Designing a nanobody against an Alteromonadales DUF3224 protein

We begin with a tryptophan. It sits on a beta strand of our target, a DUF3224 domain-containing protein from Alteromonadales, in a site that mixes hydrophobic and charged side chains.

Here is the target: MEHQGSFSIQKWDEDVLTERGEGVKTTQAIIKQAYEGAMAGGSEVAFLMSYQSSAQAVFTGFESFVGAINGLRGSVTFQHSGRFDNGIASSEFVSIPASTTGELSGKHITGRFTSGEAGIARYEISVSS

And here is the starting nanobody: QVKLEESGGGSVQAGGSLRLSCAASGHTSGIYTMGWFRQVPGKEREGVARIKRAFGYTWYADSVRDRFTISQDNAKNTVYLQMNSLKLEDTAIYYCTLSSSPNIFDEDAFDVWGQGTQVTVSS

Folding the sequences together gives this model.
Amino acid sequence: MEHQGSFSIQKWDEDVLTERGEGVKTTQAIIKQAYEGAMAGGSEVAFLMSYQSSAQAVFTGFESFVGAINGLRGSVTFQHSGRFDNGIASSEFVSIPASTTGELSGKHITGRFTSGEAGIARYEISVSS
Amino acid sequence: QVKLEESGGGSVQAGGSLRLSCAASGHTSGIYTMGWFRQVPGKEREGVARIKRAFGYTWYADSVRDRFTISQDNAKNTVYLQMNSLKLEDTAIYYCTLSSSPNIFDEDAFDVWGQGTQVTVSS
Repeated sequence: MEHQGSFSIQKWDEDVLTERGEGVKTTQAIIKQAYEGAMAGGSEVAFLMSYQSSAQAVFTGFESFVGAINGLRGSVTFQHSGRFDNGIASSEFVSIPASTTGELSGKHITGRFTSGEAGIARYEISVSS
Repeated sequence: QVKLEESGGGSVQAGGSLRLSCAASGHTSGIYTMGWFRQVPGKEREGVARIKRAFGYTWYADSVRDRFTISQDNAKNTVYLQMNSLKLEDTAIYYCTLSSSPNIFDEDAFDVWGQGTQVTVSS
């Protein structure tokens, strides 16, 4: 059973919601991602970003995934809690109960990712019932 | 206050390569996006490539896609433009620029500009 893979960012739209001094902003980001590995498919992410500077932020939000996880087809919504620090983003995420469909119904999924260079992130997941 | 130092321009034959560098110094905590624009004499300045500091998301003009690569070294506050397979139409003054907007498409927020560096491609 595969537990890891990568995703790449296909599109990133981001709007400023509030500004408080230099480099301190809150924003809404809408991001499209493509997955390979244990997860295969695509997702759309909505994050609220809280930048303390252009190099440091925390973020939270939801990811709507459609595709296959370990060959099981369906959809699921993940809730994220993450951070960005000097070019590296990381997040922990968990499936929202009752958001799974298809062959993913009844599955519980947790995971984490760390972004690297070139807009590619590596993730690890754990799937249980 | 931010200062930009550009380097790497010059003359090259068509099909060749050049790498531009732009180092930012000073107060950089409010800079979210970095990019390159170019201007051919007698024409309007056009965007070439942009990179979002967060997550490394990039954009390229159609005319340079797959030939040019923008990259960054956030520890050095430096952005690079690797230009491969250069064509005669790539001849221009290339300007490094910085933006205070996390929206890579907000052109009005590009308000810090380098002095420009000439790239000349000959046949």

All structures and binding effects here come from computation, with nothing measured. Numbering runs sequentially along each chain, without an antibody scheme.

That tryptophan, target W12, meets the binder's CDR2 loop. CDR1 reaches target E22 and S54, and CDR3 lies by target E14. Every replacement is in the binder, and each variant is compared with the best design so far, which we call the reference.

1. We start with G30S in CDR1 and G56S in CDR2. The first glycine grazes target E22, G23 and S54, the second target G119. From what the model says, the pair likely enhances binding, so it enters the reference. Binder S30 rests against target E22, S56 forms a backbone hydrogen bond with target G119, and neighboring A54 and F55 gain packing. CDR2 may be better seated, though either serine could be responsible.

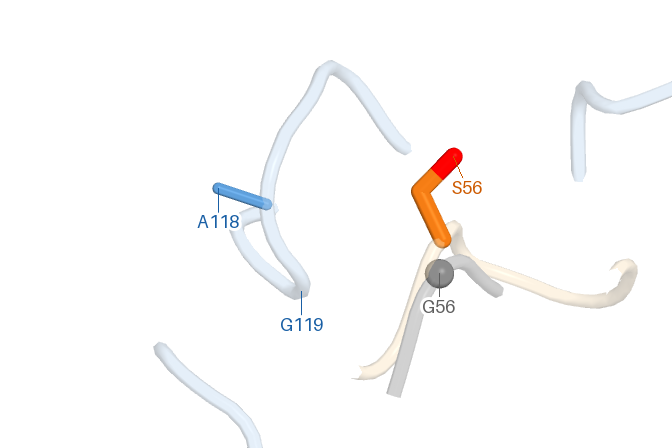
G56S near target A118 and G119, with the old residue gray, the new orange and the target blue. Each close-up shows one of several predicted models, with close polar atoms joined by dashes; the text follows the consensus of the predictions, so the two can differ.

2. Next is I31N in CDR1, where the isoleucine's backbone hydrogen-bonds to target S54. Built from the reference, this variant is predicted to be much the weaker binder. No reliable complex emerges. A backbone contact doesn't explain that, but perhaps the bulky, nonpolar side chain supports the loop's shape.

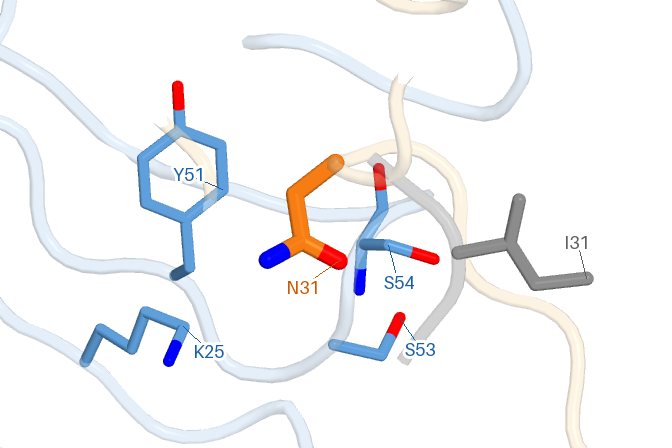
I31N laid onto the earlier pose, near target K25, Y51 and S54.

3. Now take Y32D with S56G. In CDR1, Y32 hydrogen-bonds to target G23 and lies against K25, Y51 and S54, while binder S56 holds target G119. What the pair does, basically, is reduce predicted binding. Binder D32 forms a salt bridge with target K25 but approaches the negative E14. Binder G56 loses the backbone bond, and R53 loses packing. The salt bridge apparently cannot cover these costs.

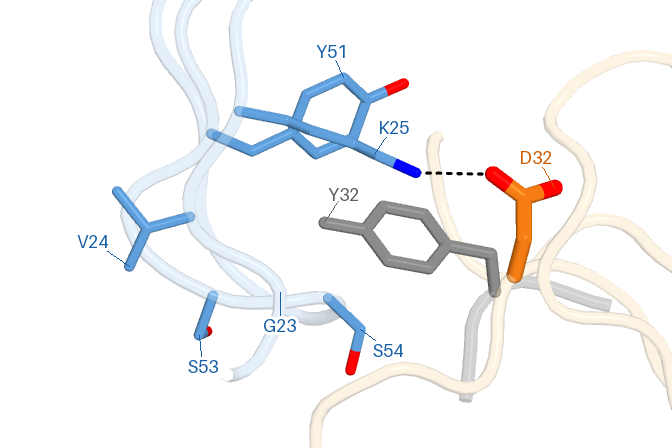
Y32D among target G23, K25, Y51 and S54.

4. Here Y57L accompanies N103P. In CDR2, Y57 lies across target I9, K11 and W12; in CDR3, N103 brushes target E14 and D15. In the model, this variant performs far worse than the reference. Its placement is uncertain. Losing the aromatic ring could matter, as could proline's constraint on the backbone.

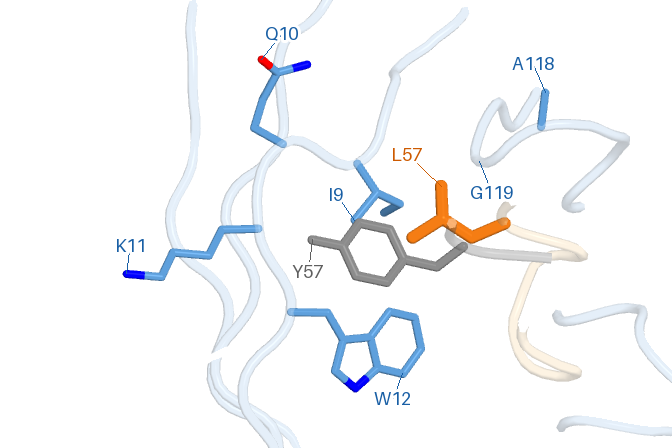
Y57L beside target I9, K11 and W12.

5. Consider R53E with S56G, both in CDR2. The arginine hydrogen-bonds to target S54 and leans on A55 and F84, and the serine bonds to target G119. The calculation says these replacements likely diminish binding sharply. There is no dependable structure to inspect. Glutamate is shorter and oppositely charged, which may suit this rather acidic site poorly, but its effect isn't isolated.

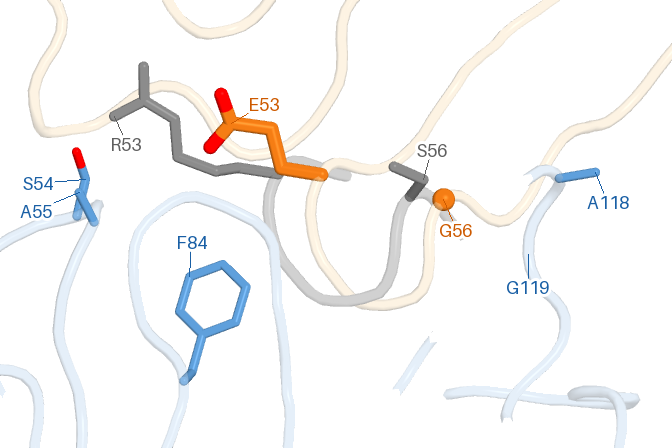
R53E and S56G with target S54, A55, F84 and G119.

6. With Y57E, we change only the tyrosine covering target I9, K11 and W12. Set against the reference, the variant is expected to be the weaker binder by far. The model cannot place it convincingly. Glutamate might in principle pair with target K11, but this patch probably needs a broad, largely nonpolar face.

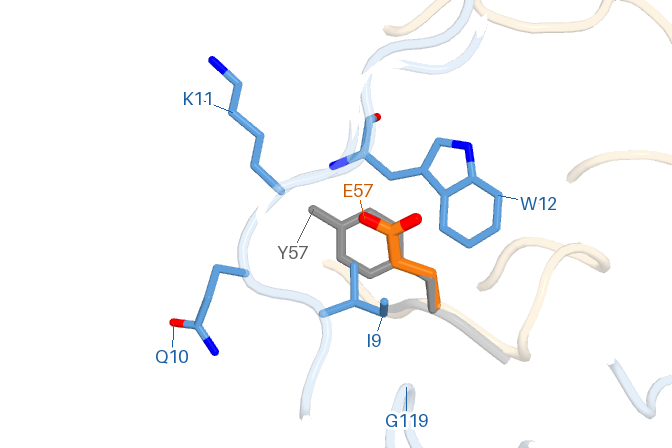
Y57E laid onto the earlier pose, near target I9, K11 and W12.

7. K52I replaces a CDR2 lysine that rests on target W12 and forms a salt bridge with E14. What it does is cut predicted binding severely. No clear binding arrangement remains. Lysine offers a hydrocarbon stem for the ring and a charged tip for the acid, and isoleucine presumably cannot do both jobs.

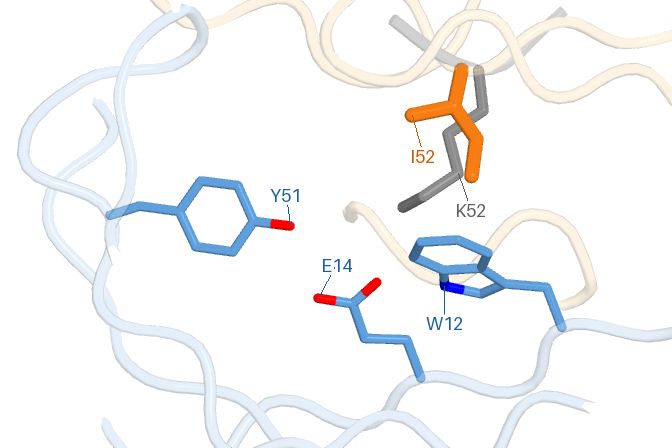
K52I with target W12, E14 and Y51.

8. Now Y32K comes with F105A. The tyrosine contacts target G23, K25, Y51 and S54, and the CDR3 phenylalanine touches target K11. Against the target, the modelled variant performs far worse than the reference. Its contacts cannot be trusted. Two aromatic surfaces disappear together, and the new lysine may also be repelled by target K25.

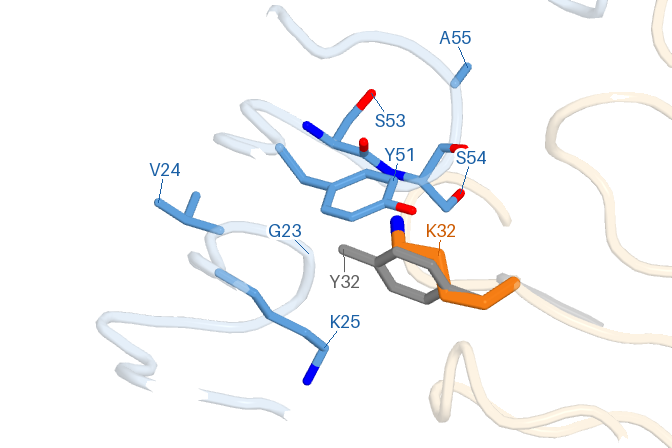
Y32K laid onto the earlier pose, near target G23, K25 and Y51.

9. Y32V and R53K alter two binder residues that both meet target S54, the arginine through a hydrogen bond. From what the model says, they likely diminish binding greatly. The complex is left unresolved. Lysine keeps the charge without arginine's flat hydrogen-bonding group, and valine lacks tyrosine's reach; either could be the cause.

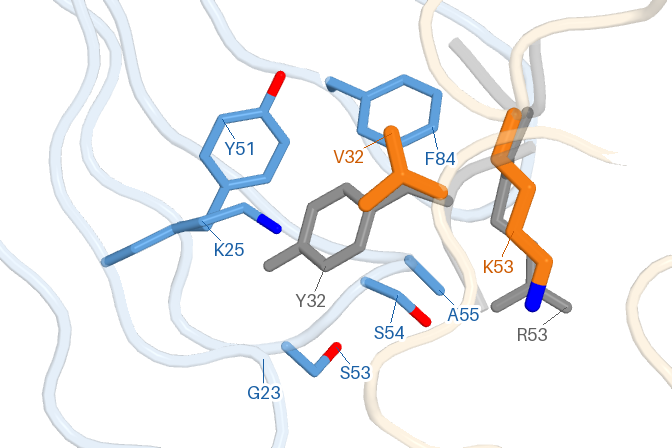
Y32V and R53K with target K25, Y51, S54 and F84.

10. We turn to I31Y with S100T. Binder I31 bonds through its backbone to target S54, and S100, in CDR3, skims target K25. Built from the reference, this variant is the stronger predicted binder, and we carry it forward. Both contacts persist. Framework N74 now meets target G87, while binder R53 leaves target F84. The contacts offer no clear explanation, although tyrosine fits the idea that position 31 needs bulk.

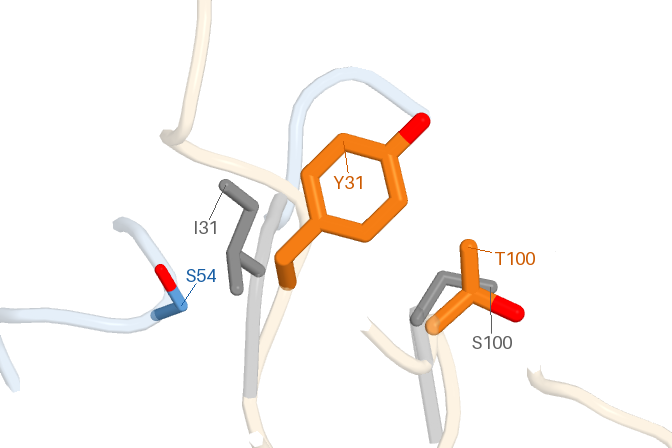
I31Y and S100T, shown with target S54.

11. Next come Y32I and R53H. The tyrosine spans target G23, K25, Y51 and S54, and the arginine contacts target S54 and A55. Basically, the pair reduces computed binding drastically. No credible pose results. Isoleucine has no side-chain hydrogen bond to offer and histidine is shorter than arginine, so the hold around target S54 may loosen.

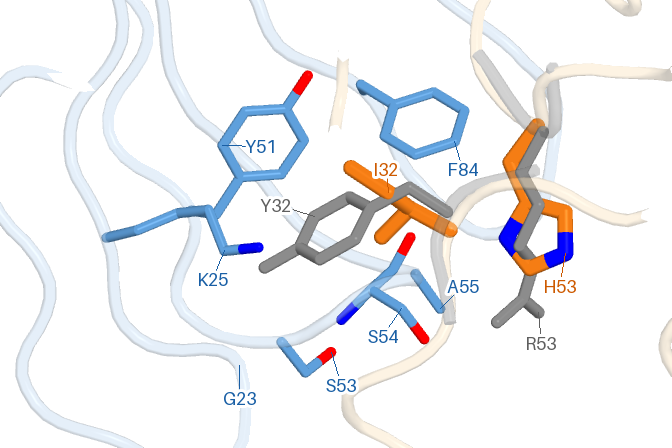
Y32I and R53H with target G23, Y51, S54 and A55.

12. H27L and S30R both fall in CDR1. By now H27 has no lasting target contact, while S30 hydrogen-bonds to the backbone of target G23. The variant is predicted to perform worse than the reference. Binder L27 stays unengaged, and R30 lies against target E22 without a salt bridge. Losing serine's short-range hydrogen bond is a plausible cost.

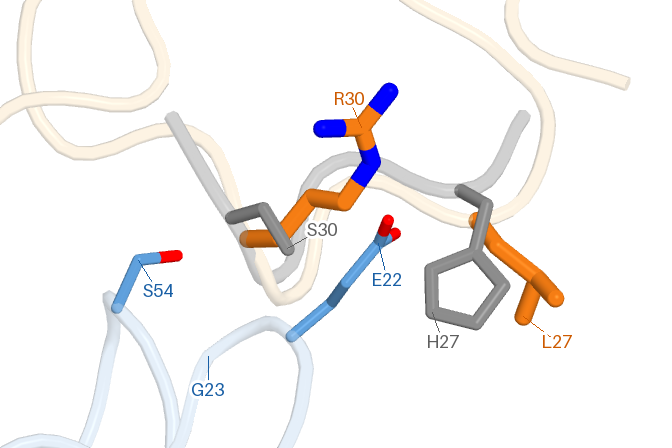
S30R and H27L with target E22, G23 and S54.

13. K52T and S56E replace the lysine at target W12 and E14 and the serine bonded to target G119. According to the model, they likely weaken binding a great deal. We get no trustworthy geometry. Threonine, like isoleucine earlier, cannot make the salt bridge, which may be enough, though the glutamate could contribute.

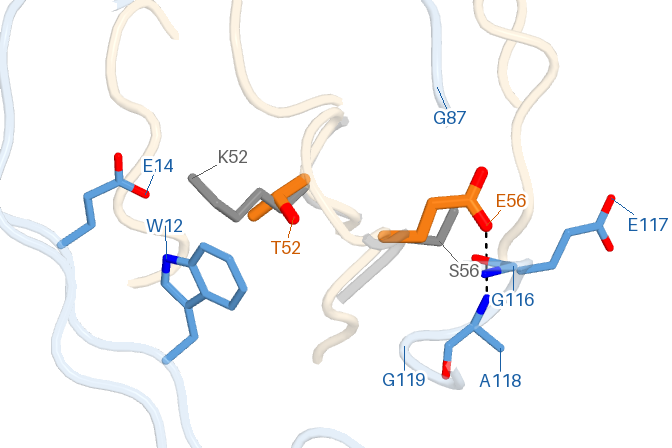
K52T and S56E with target W12, E14, E117 and G119.

14. Y57H exchanges the ring lying on target I9, K11 and W12 for another. Compared with the reference, this is predicted to be a far weaker binder. Its position on the target is unclear. Together with the leucine and glutamate variants, this suggests the patch needs a larger, less polar ring than histidine's.

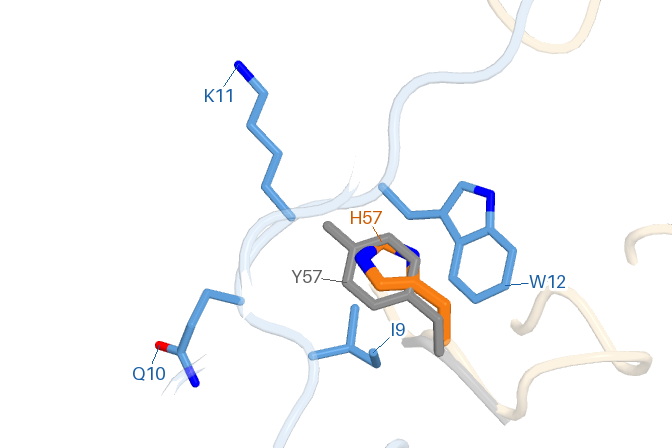
Y57H laid onto the earlier pose, near target I9, K11 and W12.

15. Take S30D with T33Y, in CDR1. The serine bonds to target G23, and the threonine has no consistent target partner. What these replacements do is lower predicted binding steeply. Binder D30 keeps the bond but sits beside the like-charged target E22, and Y33 finds no steady contact. Binder N103 gains a hydrogen bond to target D15, while binder S29, Y32 and A54 lose contacts. Repulsion or the added bulk may shift the loops. Since the arginine variant also scored below its reference, position 30 may simply prefer something small and neutral.

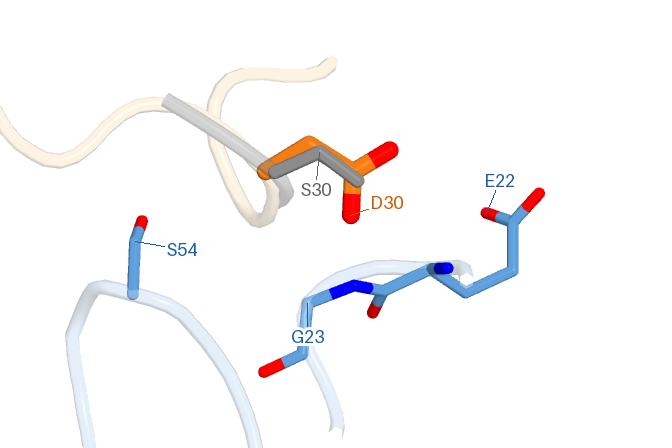
S30D beside target E22, G23 and S54.

16. A54M lengthens a CDR2 alanine that touches target W12 and F84. In the model, this variant performs better than the reference and takes its place. Methionine keeps both contacts and reaches target M49, F59 and A89, while binder P102 gains target Y51. The flexible, nonpolar chain probably fills a hydrophobic pocket that alanine leaves partly empty.

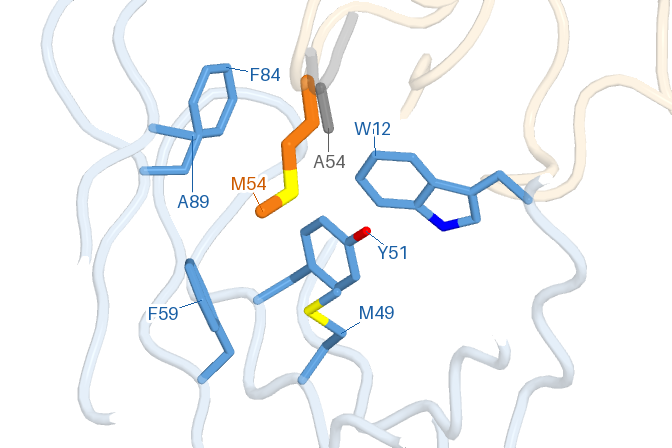
A54M among target W12, M49, F59, F84 and A89.

17. Y32R comes with F55H. Binder Y32 sits by target G23, K25, Y51 and S54; F55, in CDR2, nestles among target F7, I9, W12, A89, F113, S115 and A121. From what the model says, the pair likely diminishes binding severely. No convincing complex forms. Histidine may be too polar for that pocket, and arginine may be unwelcome beside target K25.

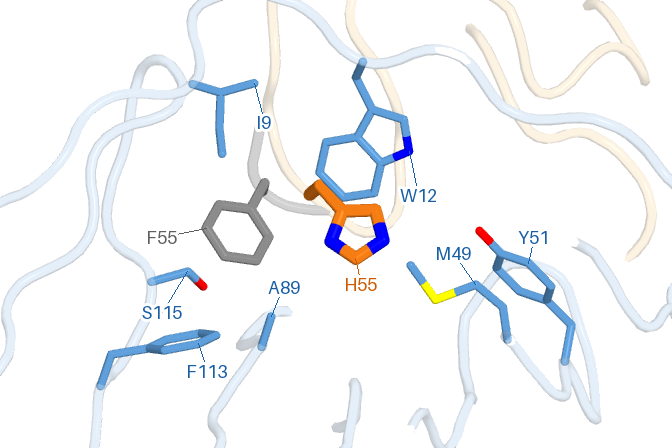
F55H laid onto the earlier pose, near target I9, W12, A89 and F113.

The best design overall is variant 16, which carries G30S, I31Y, A54M, G56S and S100T. Its interface is modelled with confidence, and it is predicted to bind far better than the starting nanobody.

Here is its sequence: QVKLEESGGGSVQAGGSLRLSCAASGHTSSYYTMGWFRQVPGKEREGVARIKRMFSYTWYADSVRDRFTISQDNAKNTVYLQMNSLKLEDTAIYYCTLSTSPNIFDEDAFDVWGQGTQVTVSS

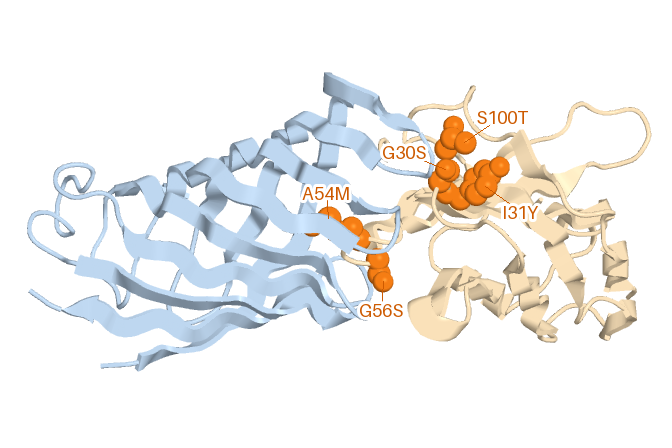
The final complex, with the target pale blue, the binder pale orange and side chains that differ from the start as orange spheres.

So what does this target want? Around its W12, the predictions favor a largely hydrophobic CDR2: methionine at 54 to fill the pocket, tyrosine at 57 to cover the strand, and lysine at 52 to pair with target E14. Single replacements support each of those choices, and also point to bulk at binder position 31.

From paired replacements, and so less certainly, the predictions favor a binder with phenylalanine at 55 for hydrophobic packing, tyrosine at 32 and arginine at 53 around target S54, and serines at 30 and 56 that hydrogen-bond to the target's backbone.

They disfavor trading the interface aromatics for smaller or charged residues, removing the charge at binder position 52, and placing acids near target E14 or E22. Above all, they favor filling the available nonpolar space while keeping the surrounding polar contacts intact.